# Nanobody substitutions against a Fusarium cyanovirin-N domain protein

A loop tryptophan is the most distinctive residue of this site on the target, a cyanovirin-N domain-containing protein from Fusarium. Neighbouring strands and loops add aromatic rings, prolines and charged side chains.

Target sequence: MMKRIAVFICLLGSTAAAIDRSCVDIKFDSSTNTLSGRCLPYDNSGYLPTALDLDRCFGYDGKELTPDGKNFSDSCNNCRMFTAPDPWWGGKIYWLGCTCDGKAEEATAPIEAAVAHEYVHNENGVLVC

Starting nanobody: EVQLVESGGGLVQPGGSLRLSCAASGRTISSFILAWYRQAPGKGRELVAGIYSNGPTPYADSVKGRFTISRDNAKNTLYLQMNSLRPEDTAVYYCVAKLVVVEDPNAPEGTLISYWGQGTLVTVSS

The predicted pose of the binder on its target:
């Protein structure tokens, strides 16, 4: 009983980010704005390599990174990946940060979130948005 | 710093509607992750709805289809439209703005800072 409760709490409250808890080796290439990793398919047959161009997932509206937009790199550069809490449910997740329109203050957006498939997630071994 | 002031609460009959407003000052709301939380008597605070950019907006299951979160960046204001109100919606409603801060631009981890309004009371009673 207590081991099961502690395991669930640790899994839900983990300090390490994990896309749908089914990917490993998540990396970001700032020169191509590409997120990569190795993700489990539905049949758990083994981690499959996958990559996702984040220009397909984010835009920039002149003020903020837009998770339901595209082509943020037209206005943004010097992008990086970092971890920070999920804004709604807690736990560490991956975030995107960029310099946009030459502004001094970095624009940021969550890459993943517990809410929905509309953020970056693992779909049968493939990173998608 | 951002300051948040909620308004629009009050007494309403079941089935009625209210629109809550949250006026922000000090900073523009466009850089924040925004949310409404509520705290019913004798209960903890719970997320009602959240909004960030054009991304998906989470809603508590108990309010889906009845409540709509929205924002007007030009007026620097966050809204909660509450329809088909029920007695169990009685609570203090809080406007919340959240910001990710990375103290060192090379640091691999950021922190989430939350700014809270003082709250506005909504009472749903016949």
């Amino acid at each position: 009983m207590m081991k099961r409760i502690a395991v669930f709490i640790c899994l839900l409250g983990s300090t390490a980010a994990a896309i749908d808890r089914s990917c490993v080796d998540i990396k970001f290439d700032s020169s191509t704005n590409t997120l990569s990793g190795r993700c489990l398919p539905y049949d758990n047959s083994g981690y499959l390599p996958t990559a996702l161009d984040l220009d397909r997932c984010f835009g920039y509206d002149g003020k903020e990174l837009t998770p339901d937009g595209k082509n943020f790199s037209d206005s943004c550069n010097n992008c990086r990946m970092f971890t920070a809490p999920d804004p709604w449910w807690g736990g560490k997740i991956y975030w995107l940060g960029c310099t946009c329109d030459g502004k001094a203050e970095e624009a940021t957006a969550p890459i993943e979130a517990a809410v929905a498939h509309e953020y970056v997630h693992n779909e049968n071994g493939v990173l998608v948005c | 710093e951002v300051q948040l002031v909620e308004s629009g609460g009050g007494l309403v009959q079941p089935g009625g509607s209210l629109r809550l407003s949250c006026a922000a000052s000090g900073r523009t709301i466009s850089s924040f992750i925004l949310a409404w939380y509520r705290q019913a008597p004798g209960k903890g605070r719970e997320l009602v709805a959240g909004i960030y950019s054009n991304g998906p907006t989470p809603y508590a299951d108990s309010v889906k289809g009845r409540f709509t979160i929205s924002r007007d960046n030009a007026k620097n204001t966050l809204y909660l439209q509450m329809n088909s109100l029920r007695p169990e919606d009685t609570a203090v409603y809080y406007c919340v703005a959240k910001l990710v801060v990375v103290e060192d631009p090379n640091a691999p981890e950021g922190t989430l800072i939350s700014y809270w309004g003082q709250g506005t009371l909504v009472t749903v009673s016949s």

All structures and outcomes here are computed, and none is measured. Numbering runs sequentially along each chain, without an antibody scheme. Each design is compared with the reference, the best design up to that point, and every substitution is in the binder.

## Leucine in place of Val100

Leucine at this CDR3 position comes out ahead in the prediction and is carried forward. Valine rests against target Phe82, Ala84 and Trp95. Leucine keeps both aromatic partners and exchanges Ala84 for Thr108, so its longer reach may suit this hydrophobic patch. Elsewhere, binder Tyr37 gains a hydrogen bond to the target's Trp88 backbone, while binder Arg27 loses its salt bridge to Glu105.

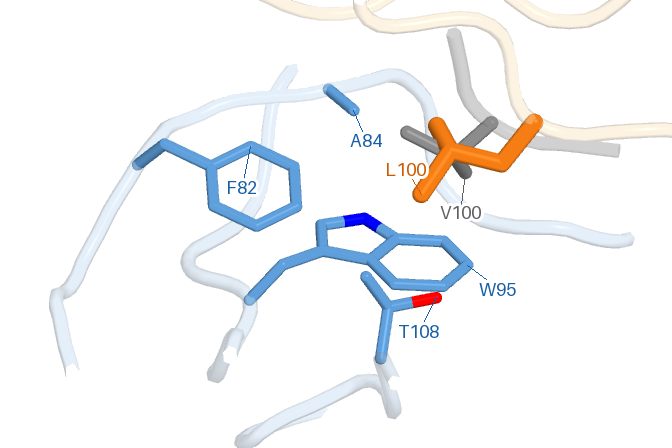
Leucine (orange) in place of Val100 (gray), with target Phe82, Ala84, Trp95 and Thr108 in blue. Each close-up shows one of several predicted models, with close polar atoms joined by dashes; the description keeps to bonds found in a majority of the models.

## Lysine in place of Leu34, aspartate in place of Glu109

This pair leaves predicted binding about level, and the reference stands. Either residue at CDR1 position 34 only grazes target Trp88. In CDR3, aspartate preserves the salt bridge to target Lys92, giving up packing against it but adding a hydrogen bond to Thr83. Either acid seems to serve.

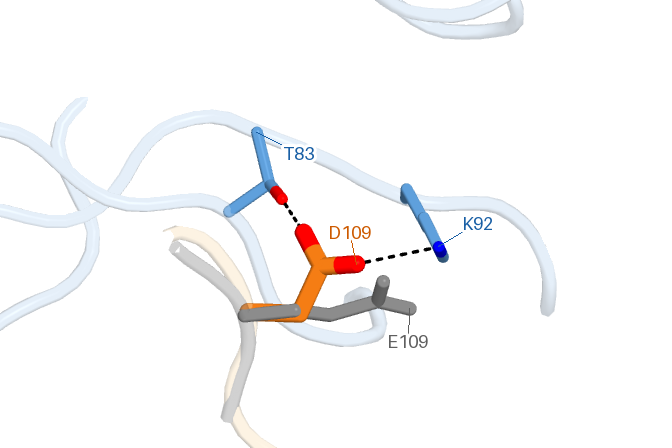
Aspartate in place of Glu109, beside target Thr83 and Lys92.

## Aspartate in place of Tyr52, glycine in place of Lys98

Together these bring a large predicted loss. In the reference, CDR2 Tyr52 lies against target Trp88 and Pro110 and hydrogen-bonds to the Thr108 backbone, while CDR3 Lys98 bonds to the target's Pro87 backbone. The variant cannot be placed reliably, so its contacts are unknown. Removing the ring and both donors could explain the loss, but neither substitution is tested alone.

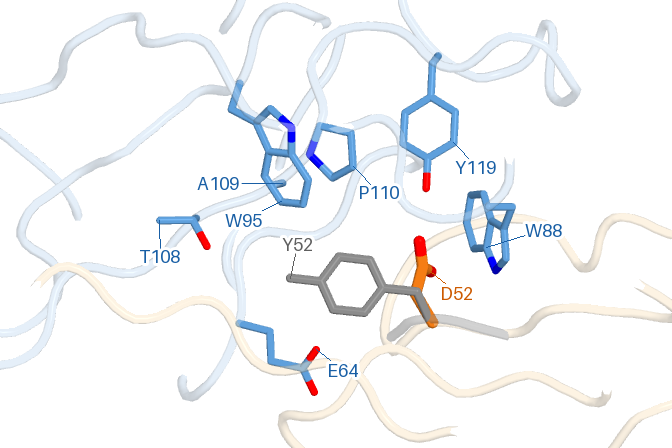
Aspartate in place of Tyr52, overlaid on the reference pose near target Trp88, Thr108 and Pro110.

## Glycine in place of Ser53

Glycine here makes little difference to the prediction and is not kept. The CDR2 serine hydrogen-bonds to target Glu64, which glycine scarcely reaches. That bond appears to be worth little, perhaps because water can replace it.

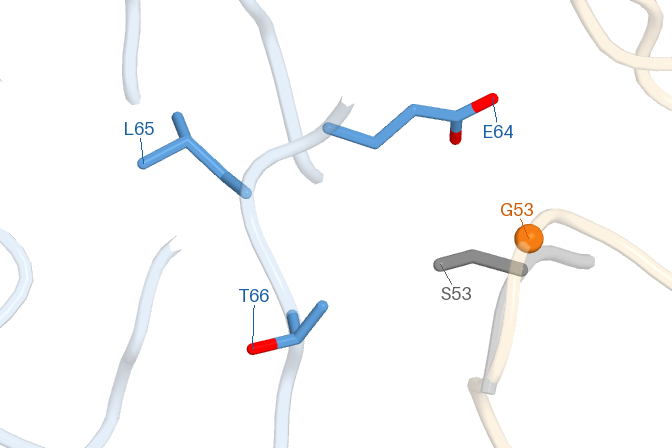
Glycine in place of Ser53, with target Glu64, Leu65 and Thr66.

## Alanine in place of Pro56

Alanine at this CDR2 position is predicted to diminish binding. Proline nestles against target Ala116, Glu118 and Tyr119, whereas alanine only brushes the last two. The ring probably supplies both packing surface and loop rigidity.

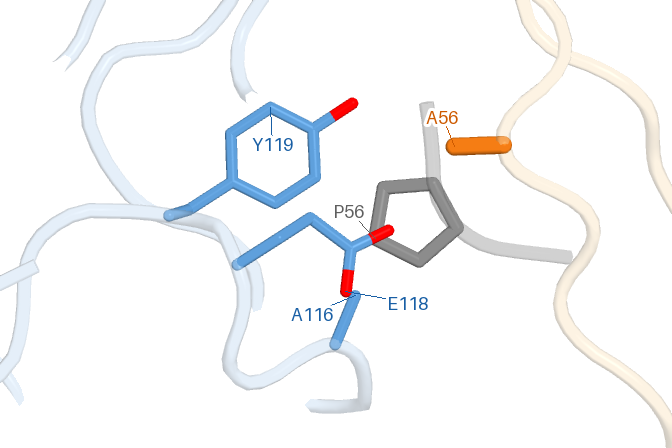
Alanine in place of Pro56, facing target Ala116, Glu118 and Tyr119.

## Isoleucine in place of Leu100

The isoleucine design comes out behind in the prediction, so leucine stays. Like valine, isoleucine meets target Phe82, Ala84 and Trp95 but misses Thr108. Both branch next to the backbone, which suggests that leucine's shape matters more than its size. Binder Asn54 picks up contacts, but Tyr37 and Pro58 each lose one.

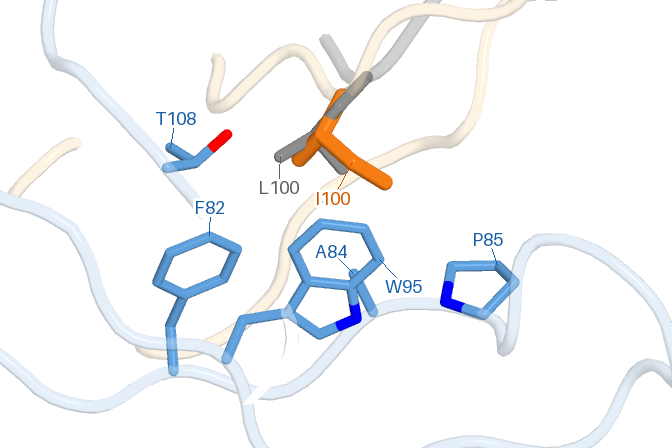
Isoleucine in place of Leu100, among target Phe82, Ala84, Trp95 and Thr108.

## Tyrosine in place of Ala107, histidine in place of Gly110

These CDR3 substitutions give a predicted gain, and both enter the reference. Tyr107 simply retains alanine's backbone hydrogen bond to target Arg80. His110 keeps glycine's backbone pairing with target Thr83, adds a hydrogen bond to Arg80 and leans on Phe82, which binder Val102 releases. The contacts point toward histidine, although the pair cannot separate the two contributions.

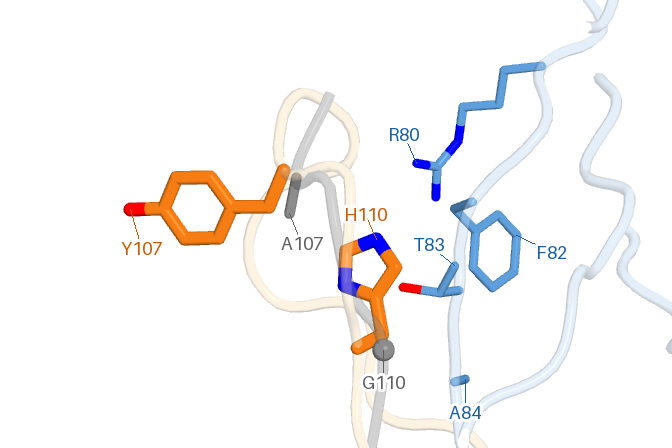
Tyrosine in place of Ala107 and histidine in place of Gly110, along target Arg80, Phe82 and Thr83.

## Arginine in place of Asn54, alanine in place of Thr111

This design falls far behind in the prediction. CDR2 Asn54 has no consistent partner here, and arginine only skims target Asp61 and Asp68. CDR3 position 111 stays at the fringe of target Pro85. However, binder Pro105, Tyr107 and Pro108 lose backbone bonds to target Arg80 or Thr83, suggesting an indirect disturbance of CDR3.

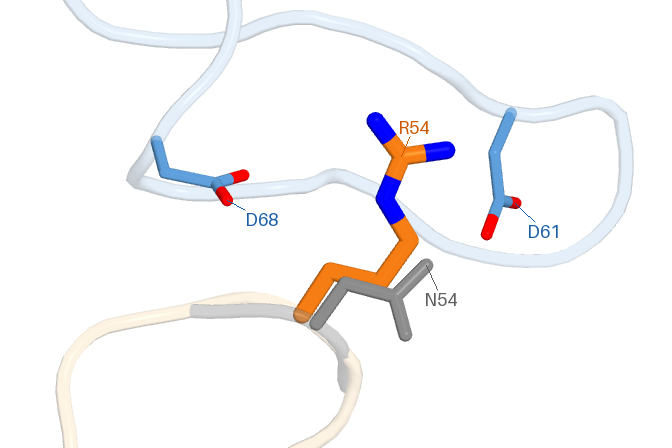
Arginine in place of Asn54, near target Asp61 and Asp68.

## Tryptophan in place of Gly50

Tryptophan here is predicted to diminish binding sharply. The CDR2 glycine sits just within reach of target Trp88, and the variant yields no dependable pose. A bulky indole may crowd the space that the target's own tryptophan needs.

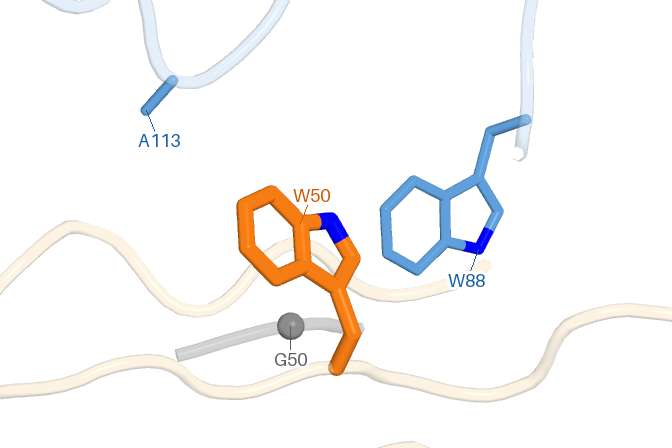
Tryptophan in place of Gly50, with target Trp88 and Ala113.

## Asparagine in place of Val102, aspartate in place of Pro105

A large predicted loss follows these CDR3 substitutions. Val102 lightly touches target Arg80 and Glu106, and the Pro105 backbone bonds to Arg80. Neither replacement holds a stable contact, and binder Tyr107 also loses its Arg80 bond. The more polar, flexible loop may no longer present its backbone to the arginine.

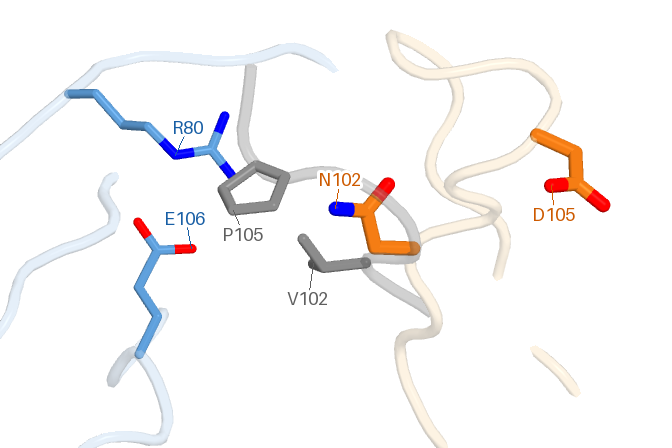
Asparagine in place of Val102 and aspartate in place of Pro105, with target Arg80 and Glu106.

## Histidine in place of Ser53

Histidine is predicted to boost binding, and this design becomes the reference. It trades serine's hydrogen bond to target Glu64 for one to the Thr108 backbone. Since glycine changes little, the benefit probably comes from what the longer imidazole side chain reaches. Binder Ala35 also settles against target Trp88, and binder Pro56 against Pro67.

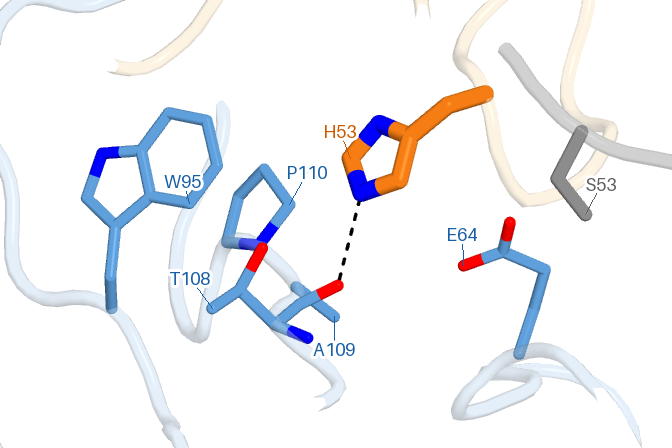
Histidine in place of Ser53, with the old binder overlaid on the new pose near target Glu64 and Thr108.

## Valine in place of Thr111

With valine, the design comes out behind in the prediction. Both residues hardly touch target Pro85, so local contacts do not explain the result. Binder Pro105 and Tyr107 lose their bonds to target Arg80, as they do in the design containing Ala111. The threonine hydroxyl may help shape CDR3.

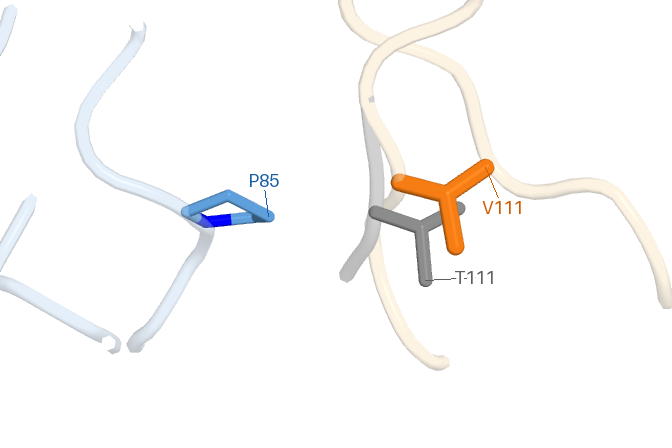
Valine in place of Thr111, beside target Pro85.

## Methionine in place of Ala35, leucine in place of Asn54

The predicted loss from this pair is large. In CDR1, methionine meets target Pro87 where alanine meets Trp88. In the current reference, Asn54 lies against target Glu64 and bonds to the Leu65 backbone, whereas leucine merely grazes Asp68. The pose shifts, possibly through added bulk, a lost polar contact or both.

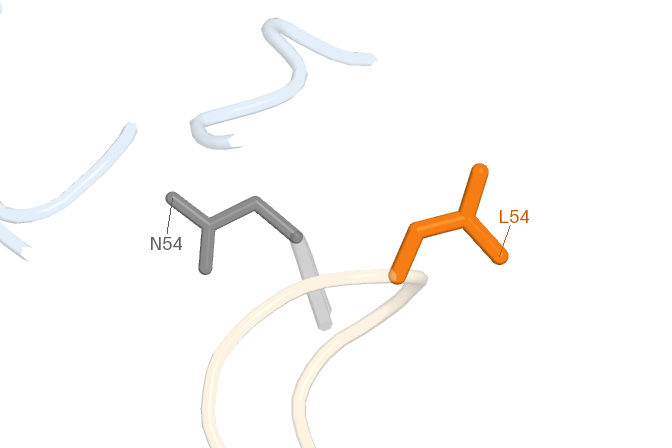
Leucine in place of Asn54, with the old binder overlaid on the new pose and no target residue close enough to draw.

## Tryptophan in place of Pro105

Tryptophan at this position brings a predicted loss. It keeps proline's backbone bond to target Arg80 and adds packing against that residue, while binder Pro56 loses touch with target Glu118. These contacts offer no clear explanation, though proline's rigidity may matter more than extra surface.

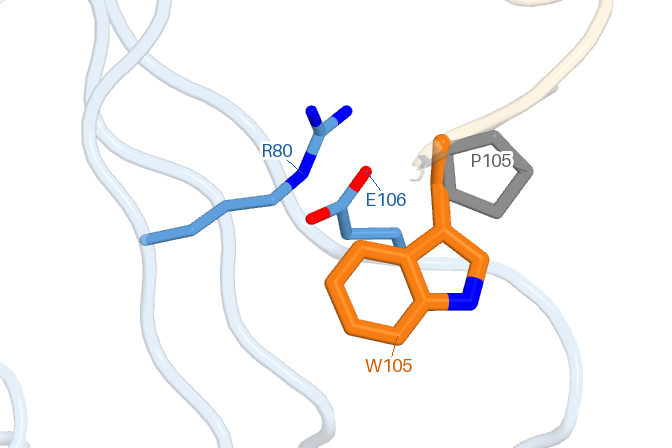
Tryptophan in place of Pro105, near target Arg80 and Glu106.

## Serine in place of Asn54, glycine in place of His110

This combination comes out far behind in the prediction. Serine gives up asparagine's contacts with target Glu64 and Leu65. Glycine keeps the backbone pairing with target Thr83 but lacks histidine's contacts with Arg80 and Phe82. The pose shifts and binder Tyr52 loses a hydrogen bond to target Trp88. Either substitution could contribute.

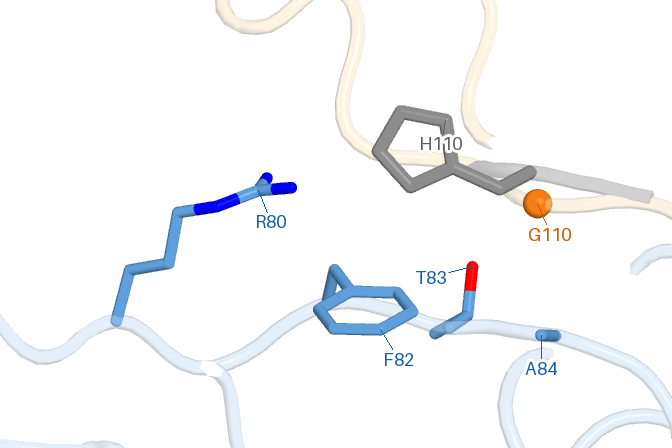
Glycine in place of His110, with target Arg80, Phe82 and Thr83.

## The final design and what the target asks for

The best design carries histidine in place of Ser53, leucine in place of Val100, tyrosine in place of Ala107 and histidine in place of Gly110. It comes out far ahead of the start in the prediction, with a confidently modelled interface.

Final sequence: EVQLVESGGGLVQPGGSLRLSCAASGRTISSFILAWYRQAPGKGRELVAGIYHNGPTPYADSVKGRFTISRDNAKNTLYLQMNSLRPEDTAVYYCVAKLLVVEDPNYPEHTLISYWGQGTLVTVSS

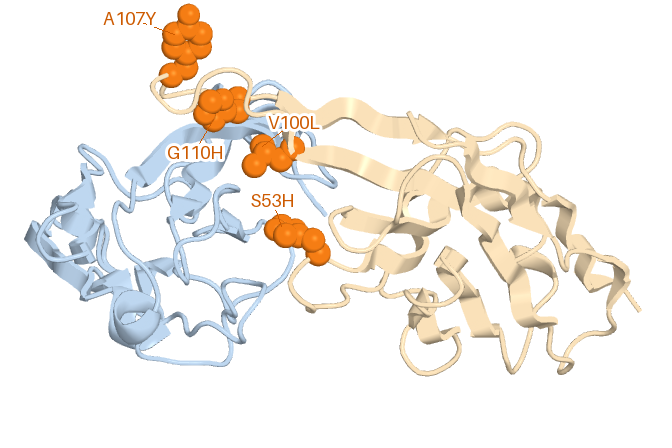
The final complex, with the target pale blue, the binder pale orange and side chains that differ from the start as orange spheres.

The predictions favor a binder that surrounds target Trp88 with Ile33, Ala35, Leu47, Tyr52 and Pro58, leaving room at Gly50. Against target Phe82 and Trp95, they prefer Leu100 to valine or isoleucine. In CDR2 they favor the ring of Pro56 and polar side chains that reach the target backbone, His53 and probably Asn54.

Along the target strand bearing Arg80 and Thr83, the favored CDR3 offers backbone hydrogen bonds from positions 105, 107, 108 and 110, apparently supported by Pro105 and Thr111. Tyr107 and His110 are favored as a pair, with an acid at 109 facing target Lys92. The predictions argue against bulk at binder position 50, removing Tyr52 and Lys98 together, and replacing residues that may shape the loops, even those that scarcely touch the target.